# A nanobody against the helical face of RelE

A surface that mixes hydrocarbon with charge poses two problems at once. A binder must cover the nonpolar side chains closely enough to displace water, yet leave every polar group with a hydrogen-bonding partner or access to solvent. The surface here belongs to RelE from Streptosporangiales, the mRNA-degrading endonuclease of the RelBE toxin-antitoxin system, and the binder is a 125-residue nanobody.

Target sequence: MTYKFDGFHGRALYELNGLPEHVRNGPLVERLLQLLESPWDAVPERPGQSMVRHAFFGEDDQGMLTFVVHDQTETLRIVDILWVG

Starting nanobody: QVQLVESGGGSVQAGGSLRLSCAASGTTSSIFRVGWFRQAPGKEREGVAALYVIFGISYYADSVKGRFTVSLDNAKNTVYLQMNSLKPEDTALYYCAAIDKSNIRNLGWNGFQYWGQGTQVTVSA

Folding the sequences together gives this model.
Amino acid sequence: MTYKFDGFHGRALYELNGLPEHVRNGPLVERLLQLLESPWDAVPERPGQSMVRHAFFGEDDQGMLTFVVHDQTETLRIVDILWVG
Amino acid sequence: QVQLVESGGGSVQAGGSLRLSCAASGTTSSIFRVGWFRQAPGKEREGVAALYVIFGISYYADSVKGRFTVSLDNAKNTVYLQMNSLKPEDTALYYCAAIDKSNIRNLGWNGFQYWGQGTQVTVSA
């Protein structure tokens, strides 16, 4: 893994606890592992904002992670989780 | 490379509680997932509880959800299983198990590489 996980922060802490267990233990973990290897494959949340990105997860993109990439420390932290399913 | 030693087993009456401990030693900094399995006589070993260390995400077998809690003390390299509201069907030999980062892509109850020798839990009616 290239980047280190910096935890769940802000709304993501609340939203993590609201996810079904099969989502947390499956597609969420799988996507987090992928992001730690390649955080830049996700898209910026807004134009001109390079640090804050979002990535879809789940079979039909039912979930979306919003995360912050901090390049100097090589860390990634989750700030928002959306699950529609 | 990683050694796991369980303790805390014993006999208890139904409705009681026990706390199992698993001391990890060796190259423990590479451990990605830790968990607990159990095996009753004549049955297959089954997963009980596990924790993704770096994410702090835990998961449980349906039969123990709400009664058992897995946790980790990083300073002591020790994994705990808190077992509450014990039932006779929880009687089994309980094993601590771990996955290091070389086997990171296995999800669920698969791919555990390191195993302790087990600690017996017996729950009387």

All structures and binding outcomes described here come from computation, and none has been measured. Residues are numbered sequentially along each chain, not by an antibody scheme. Each step changes the template, meaning the best design so far. The first template is the starting nanobody, which the model cannot place on the target with confidence.

## CDR2 and the target surface

Step 1 makes Tyr52Ala and Tyr59Arg in the binder's CDR2 loop, and predicted binding to the target is lower. One aromatic ring shrinks to a methyl group and another gives way to a flexible cation. Neither design has a reliable pose, so contacts cannot explain the decline, and the template stays.

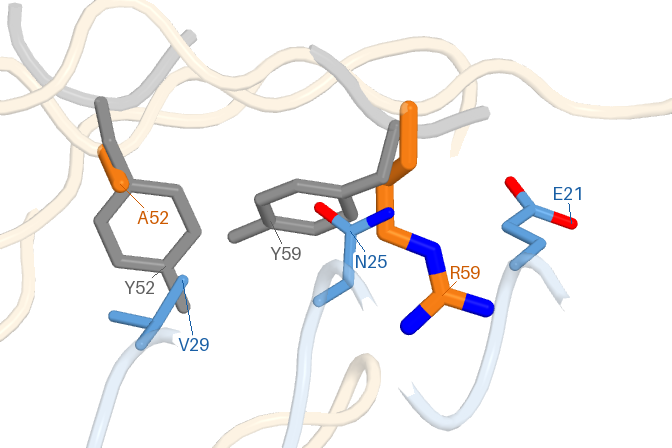
Tyr52Ala and Tyr59Arg near the target's Glu21, Asn25 and Val29, with old side chains gray, new ones orange and target residues blue. Dashes in these pictures mark polar contacts in a single prediction; a bond that most other predictions lack is treated as absent in the text.

In step 2, our calculations indicate that Ile54Val with Phe55Thr disfavors complex formation. Both changes remove nonpolar bulk from CDR2, which may leave less surface to bury. The pose is again uncertain, and the pair is dropped.

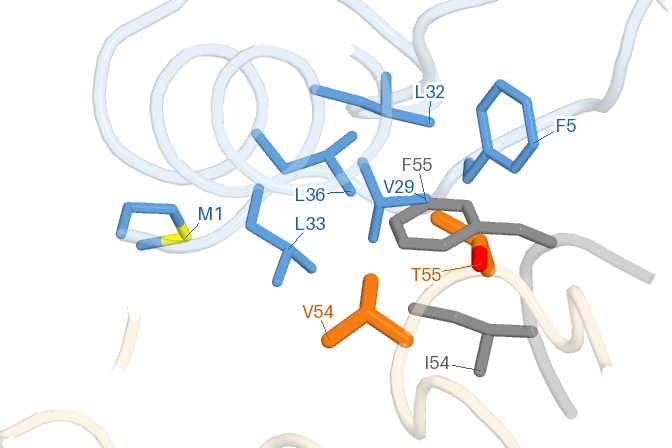
Ile54Val and Phe55Thr with the target's Phe5, Val29, Leu32, Leu33 and Leu36.

Step 3 introduces Tyr52Phe and Tyr59Leu, which according to the prediction make the binder better at holding the target. A defined complex now appears: the binder's Phe52 rests against the target's Val29, and its Leu59 lies along the target's Glu21 and Asn25. Each change removes a hydroxyl, plausibly making burial cheaper, though their shares cannot be separated. Both enter the template.

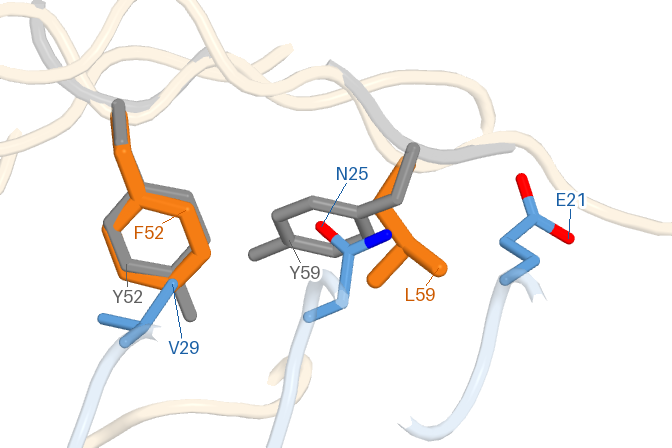
Tyr52Phe and Tyr59Leu with the target's Glu21, Asn25 and Val29.

## The polar edge and the nonpolar patch

In step 4, the binder bearing Leu59Phe is predicted to perform like the template. The ring covers the target's Glu21 and Asn25, as leucine does. A backbone hydrogen bond forms from the binder's Tyr60 to the target's Glu21, while one from the binder's Ser58 to the target's Asn25 disappears. The exchange seems even, and Leu59 stays.

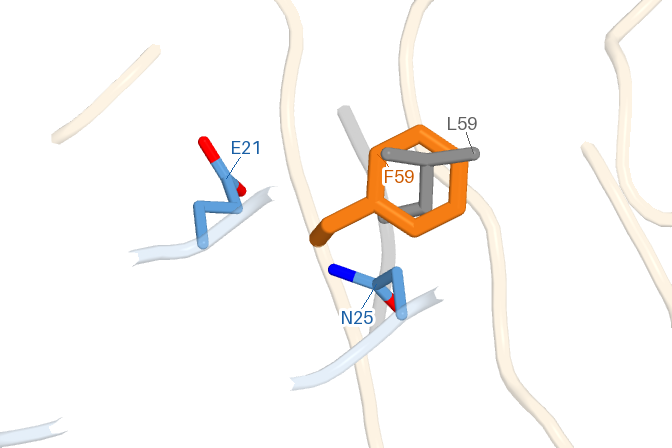
Leu59Phe beside the target's Glu21 and Asn25.

If Phe55Trp and Leu59Ile are made, as in step 5, binding is expected to be severely compromised. In the template, the binder's Phe55 sits in a nonpolar patch formed by the target's Phe5, Val29, Leu32, Leu33 and Leu36. The variant has no dependable pose. An indole may be too large for this patch, although the branched isoleucine at the polar edge could also contribute.

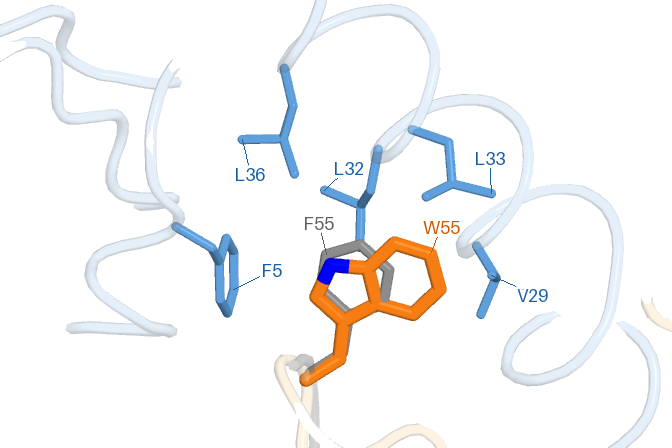
Phe55Trp laid onto the template's pose, among the target's Phe5, Val29, Leu32, Leu33 and Leu36.

For Phe55Tyr alone, in step 6, predicted binding is far lower. The ring that fills the patch is retained and only a hydroxyl is added, yet the model can no longer settle on a complex. That hydroxyl would probably lose its water among side chains that offer no hydrogen bond, and it may also crowd them.

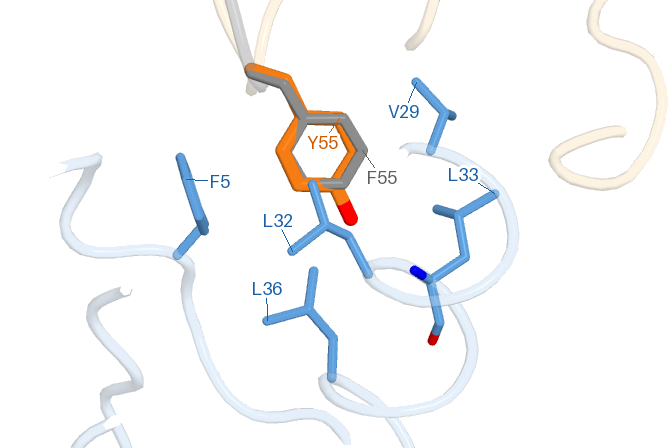
Phe55Tyr laid onto the template's pose, among the target's Phe5, Val29, Leu32, Leu33 and Leu36.

In step 7, the calculations show Phe55Leu with Ile57Pro strongly disfavoring complex formation. The template's Ile57 leans on the target's Phe8 and Arg24, next to the patch, but the variant cannot be placed reliably. Leucine lacks the ring's broad face and proline restricts the loop's backbone, so either could be responsible.

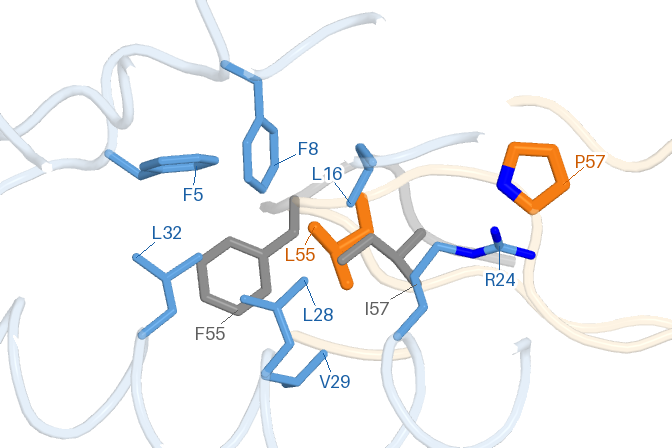
Phe55Leu and Ile57Pro with the target's Phe5, Phe8, Arg24, Val29 and Leu32.

Step 8 pairs Leu59Ser with Ile104Arg in CDR3, leaving the binder no better or worse at holding the target, according to the prediction. Ser59 replaces leucine's packing with a hydrogen bond to the target's Glu21. Arg104 gives up isoleucine's contact with the target's Leu33 and forms a salt bridge to its Glu37, while the binder's Leu107 leaves the target's Glu30. The polar gains may simply offset the lost packing, and neither change is kept.

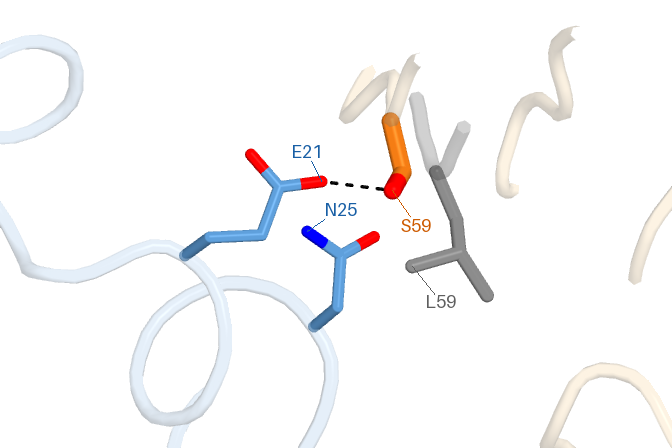
Leu59Ser beside the target's Glu21 and Asn25.

In step 9, the binder bearing Leu59Met is computed to match the template. Methionine keeps the contact with the target's Asn25 but not with Glu21. Side chains of quite different shape thus fare alike here, which suggests a loose fit at this edge. The template retains Leu59.

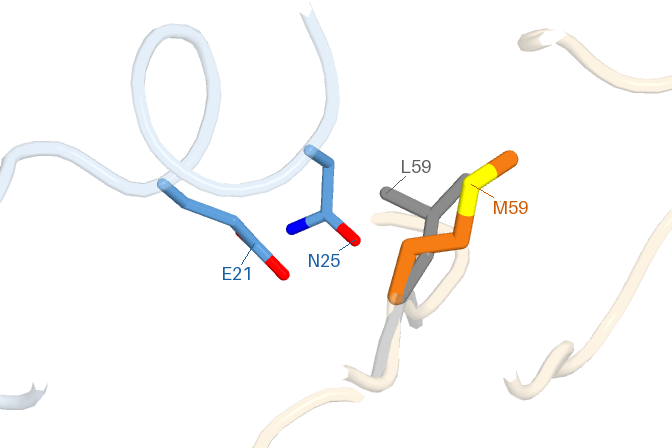
Leu59Met beside the target's Glu21 and Asn25.

With Ile54Leu and Phe55Met, in step 10, predicted binding is badly compromised. The template's Ile54 touches the target's Phe5, alongside the binder's Phe55, whereas the variant has no clear pose. Both replacements are nonpolar, so hydrophobicity alone seems insufficient and shape probably matters.

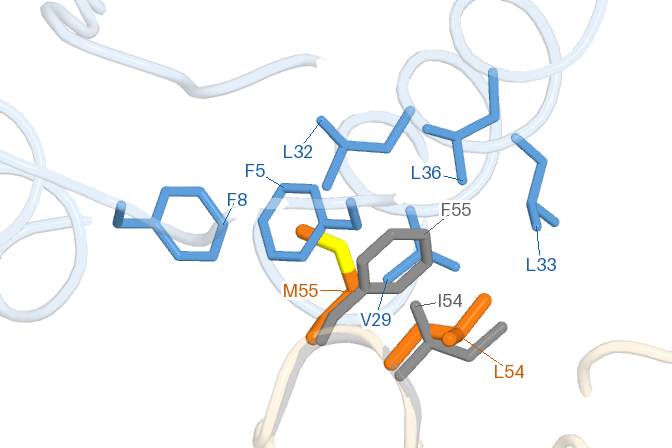
Ile54Leu and Phe55Met laid onto the template's pose, with the target's Phe5, Phe8, Val29, Leu32, Leu33 and Leu36.

For Phe55Glu with Leu59Phe, in step 11, computed binding is much lower. No trustworthy complex remains. Since Leu59Phe is neutral by itself, the glutamate is the likely cause: it would put a carboxylate into the nonpolar patch with no countercharge.

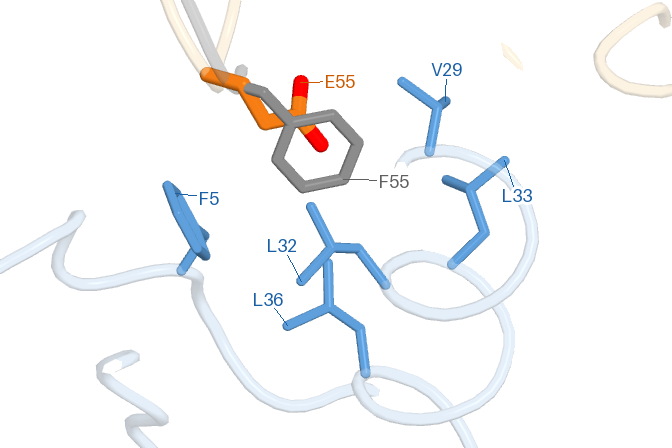
Phe55Glu laid onto the template's pose, among the target's Phe5, Val29, Leu32, Leu33 and Leu36.

In step 12, our calculations find that Phe55Ile with Ile57Tyr heavily disfavors the complex. The variant again lacks a credible pose. It removes the ring from the patch and adds a bulky one where isoleucine meets the target's Phe8 and Arg24, and the two effects cannot be separated. The template remains that of step 3.

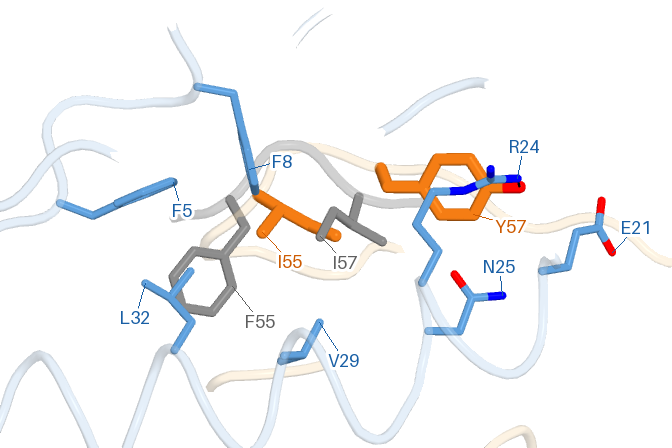
Phe55Ile and Ile57Tyr with the target's Phe5, Phe8, Arg24, Asn25, Val29 and Leu32.

## CDR1 and the nonpolar patch

Step 13 combines Phe32Leu in CDR1 with Phe55Ile, and the prediction makes this binder better at holding the target. The binder's Phe32 touches the target's Leu33, whereas the leucine replacing it has no consistent partner. Ile55 occupies the patch, reaching the target's Phe8 but no longer its Leu36.

Elsewhere, the binder's Arg33 gains a hydrogen bond to the target's Asn25, while the binder's Ile54 and Leu107 lose their contacts with the target's Phe5 and Glu30, respectively. These contacts do not readily explain the gain, though a smaller CDR1 side chain may let the loops settle differently. Both changes join the template.

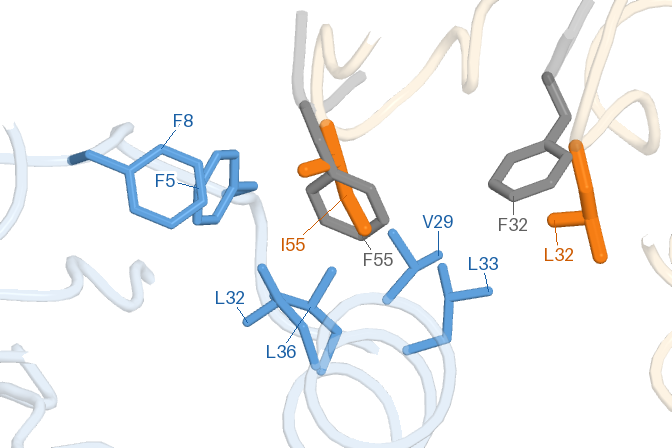
Phe32Leu and Phe55Ile with the target's Phe5, Phe8, Val29, Leu32, Leu33 and Leu36.

In step 14, the binder bearing Ile55Phe is predicted to outperform the template by a wide margin. The restored ring trades the target's Phe8 for Leu36. The binder's Ile54 returns to the target's Phe5, and its Ile57 adds a contact with the target's Asn25. Phenylalanine apparently fills the patch better and helps seat its neighbors.

This design becomes the template. It differs from that of step 3 only by Phe32Leu, which isolates that change as beneficial in the model and implies that step 13 gains despite its isoleucine.

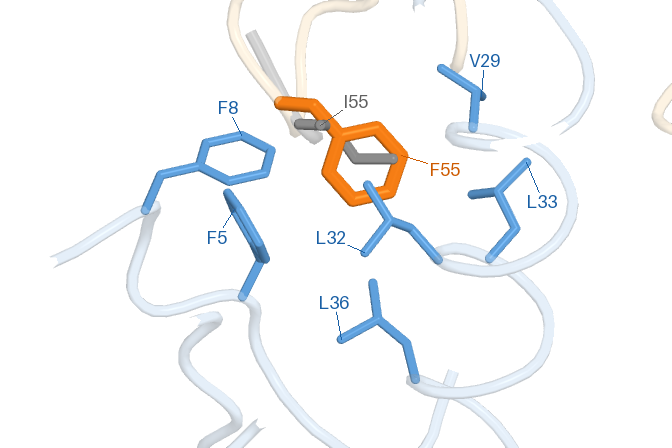
Ile55Phe among the target's Phe5, Phe8, Val29, Leu32, Leu33 and Leu36.

## Around the target's Asn25 and Val29

If Arg33His and Ile57Thr are made, as in step 15, modelled binding is sharply compromised. In the template, Arg33 hydrogen-bonds to the target's Asn25, and Ile57 covers the target's Phe8, Arg24 and Asn25. The variant's placement is uncertain. Histidine may be too short to keep the bond, and threonine offers less nonpolar surface, but neither is tested alone.

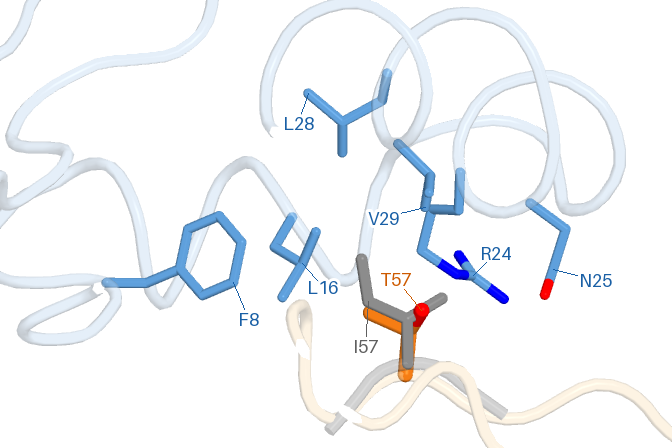
Ile57Thr laid onto the template's pose, with the target's Phe8, Leu16, Arg24, Asn25, Leu28 and Val29.

For Ser58Asp, in step 16, predicted binding is steady. This CDR2 residue hydrogen-bonds to the target's Asn25 through its backbone both before and after, which probably explains why a new charge matters so little. Ser58 stays.

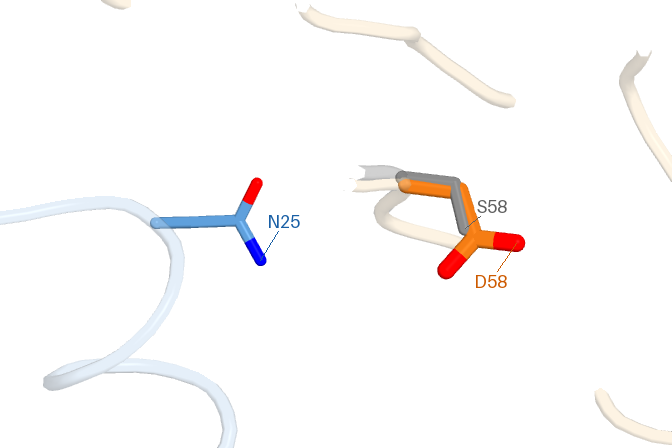
Ser58Asp beside the target's Asn25.

In step 17, the calculations indicate that Phe55Met alone greatly disfavors complex formation. The well-defined pose, with the ring seated in the patch, is lost. A slender, flexible chain presumably cannot replace a rigid aromatic face, even with Phe32Leu in place.

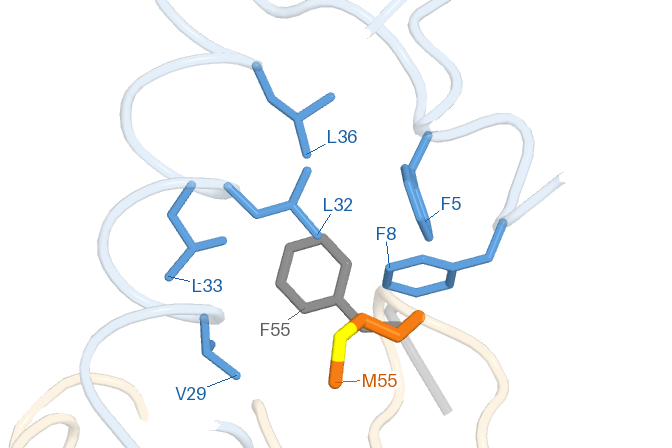
Phe55Met among the target's Phe5, Phe8, Val29, Leu32, Leu33 and Leu36.

Step 18 makes Phe52Tyr and Ser58Asn, which the prediction says leave the binder worse at holding the target. Tyr52 keeps phenylalanine's packing against the target's Asn25 and Val29 and adds a hydrogen bond to that asparagine's backbone. Asn58 preserves serine's backbone bond. Since position 58 tolerates aspartate, the tyrosine is the likelier cause, its new bond perhaps failing to repay the cost of burying a hydroxyl. Neither change is adopted.

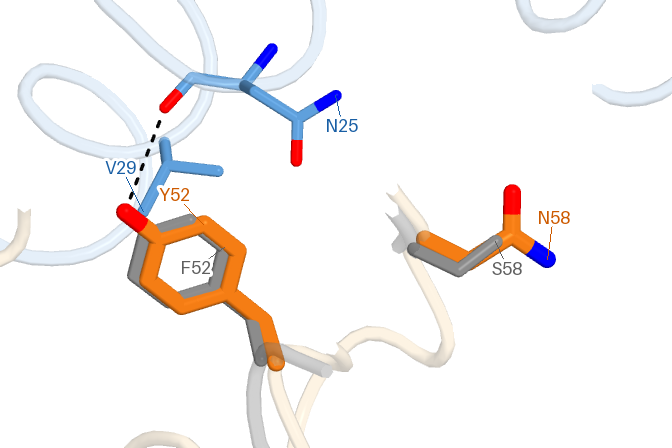
Phe52Tyr and Ser58Asn with the target's Asn25 and Val29.

## What the site asks of a binder

The best design is the template from step 14, carrying Phe32Leu, Tyr52Phe and Tyr59Leu. It has a confidently modelled interface and is predicted to bind far better than the starting nanobody.

Final nanobody: QVQLVESGGGSVQAGGSLRLSCAASGTTSSILRVGWFRQAPGKEREGVAALFVIFGISLYADSVKGRFTVSLDNAKNTVYLQMNSLKPEDTALYYCAAIDKSNIRNLGWNGFQYWGQGTQVTVSA

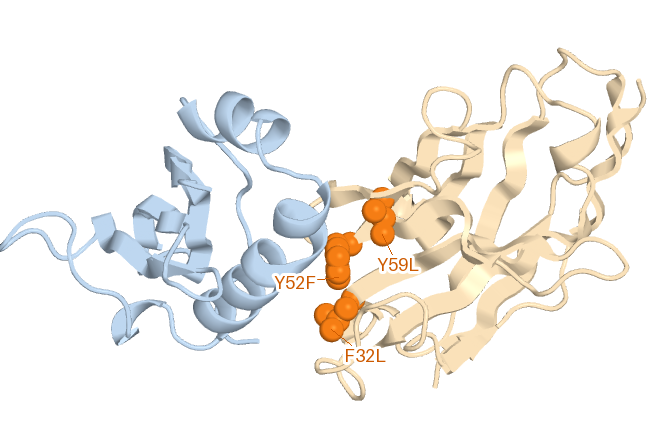
The final complex, with the target pale blue, the binder pale orange and side chains that differ from the start shown as orange spheres.

The predictions favor an interface centered on CDR2, above all on phenylalanine at binder position 55, set against the target's Phe5, Val29, Leu32, Leu33 and Leu36. They also favor phenylalanine at 52 over the target's Val29 and Asn25, and leucine rather than phenylalanine at 32, although that leucine makes no lasting contact. The binder's Ile54 and Ile57 cover the target's Phe5 and Phe8, and its Arg33 bonds to the target's Asn25. These seem worth keeping, though each is varied only in pairs.

The periphery appears more permissive. Binder position 59 accepts leucine, phenylalanine or methionine, and position 58, which bonds through its backbone, accepts serine or aspartate. The binder's Ile104 touches the target's Leu33 but may be replaceable, and its framework Lys65 forms an untested salt bridge with the target's Glu21.

The predictions argue against a hydroxyl, a charge or an aliphatic substitute at binder position 55, probably against a larger ring there too, and tentatively against a hydroxyl at 52. At this site they reward closely fitted nonpolar surface more than added polar bonds.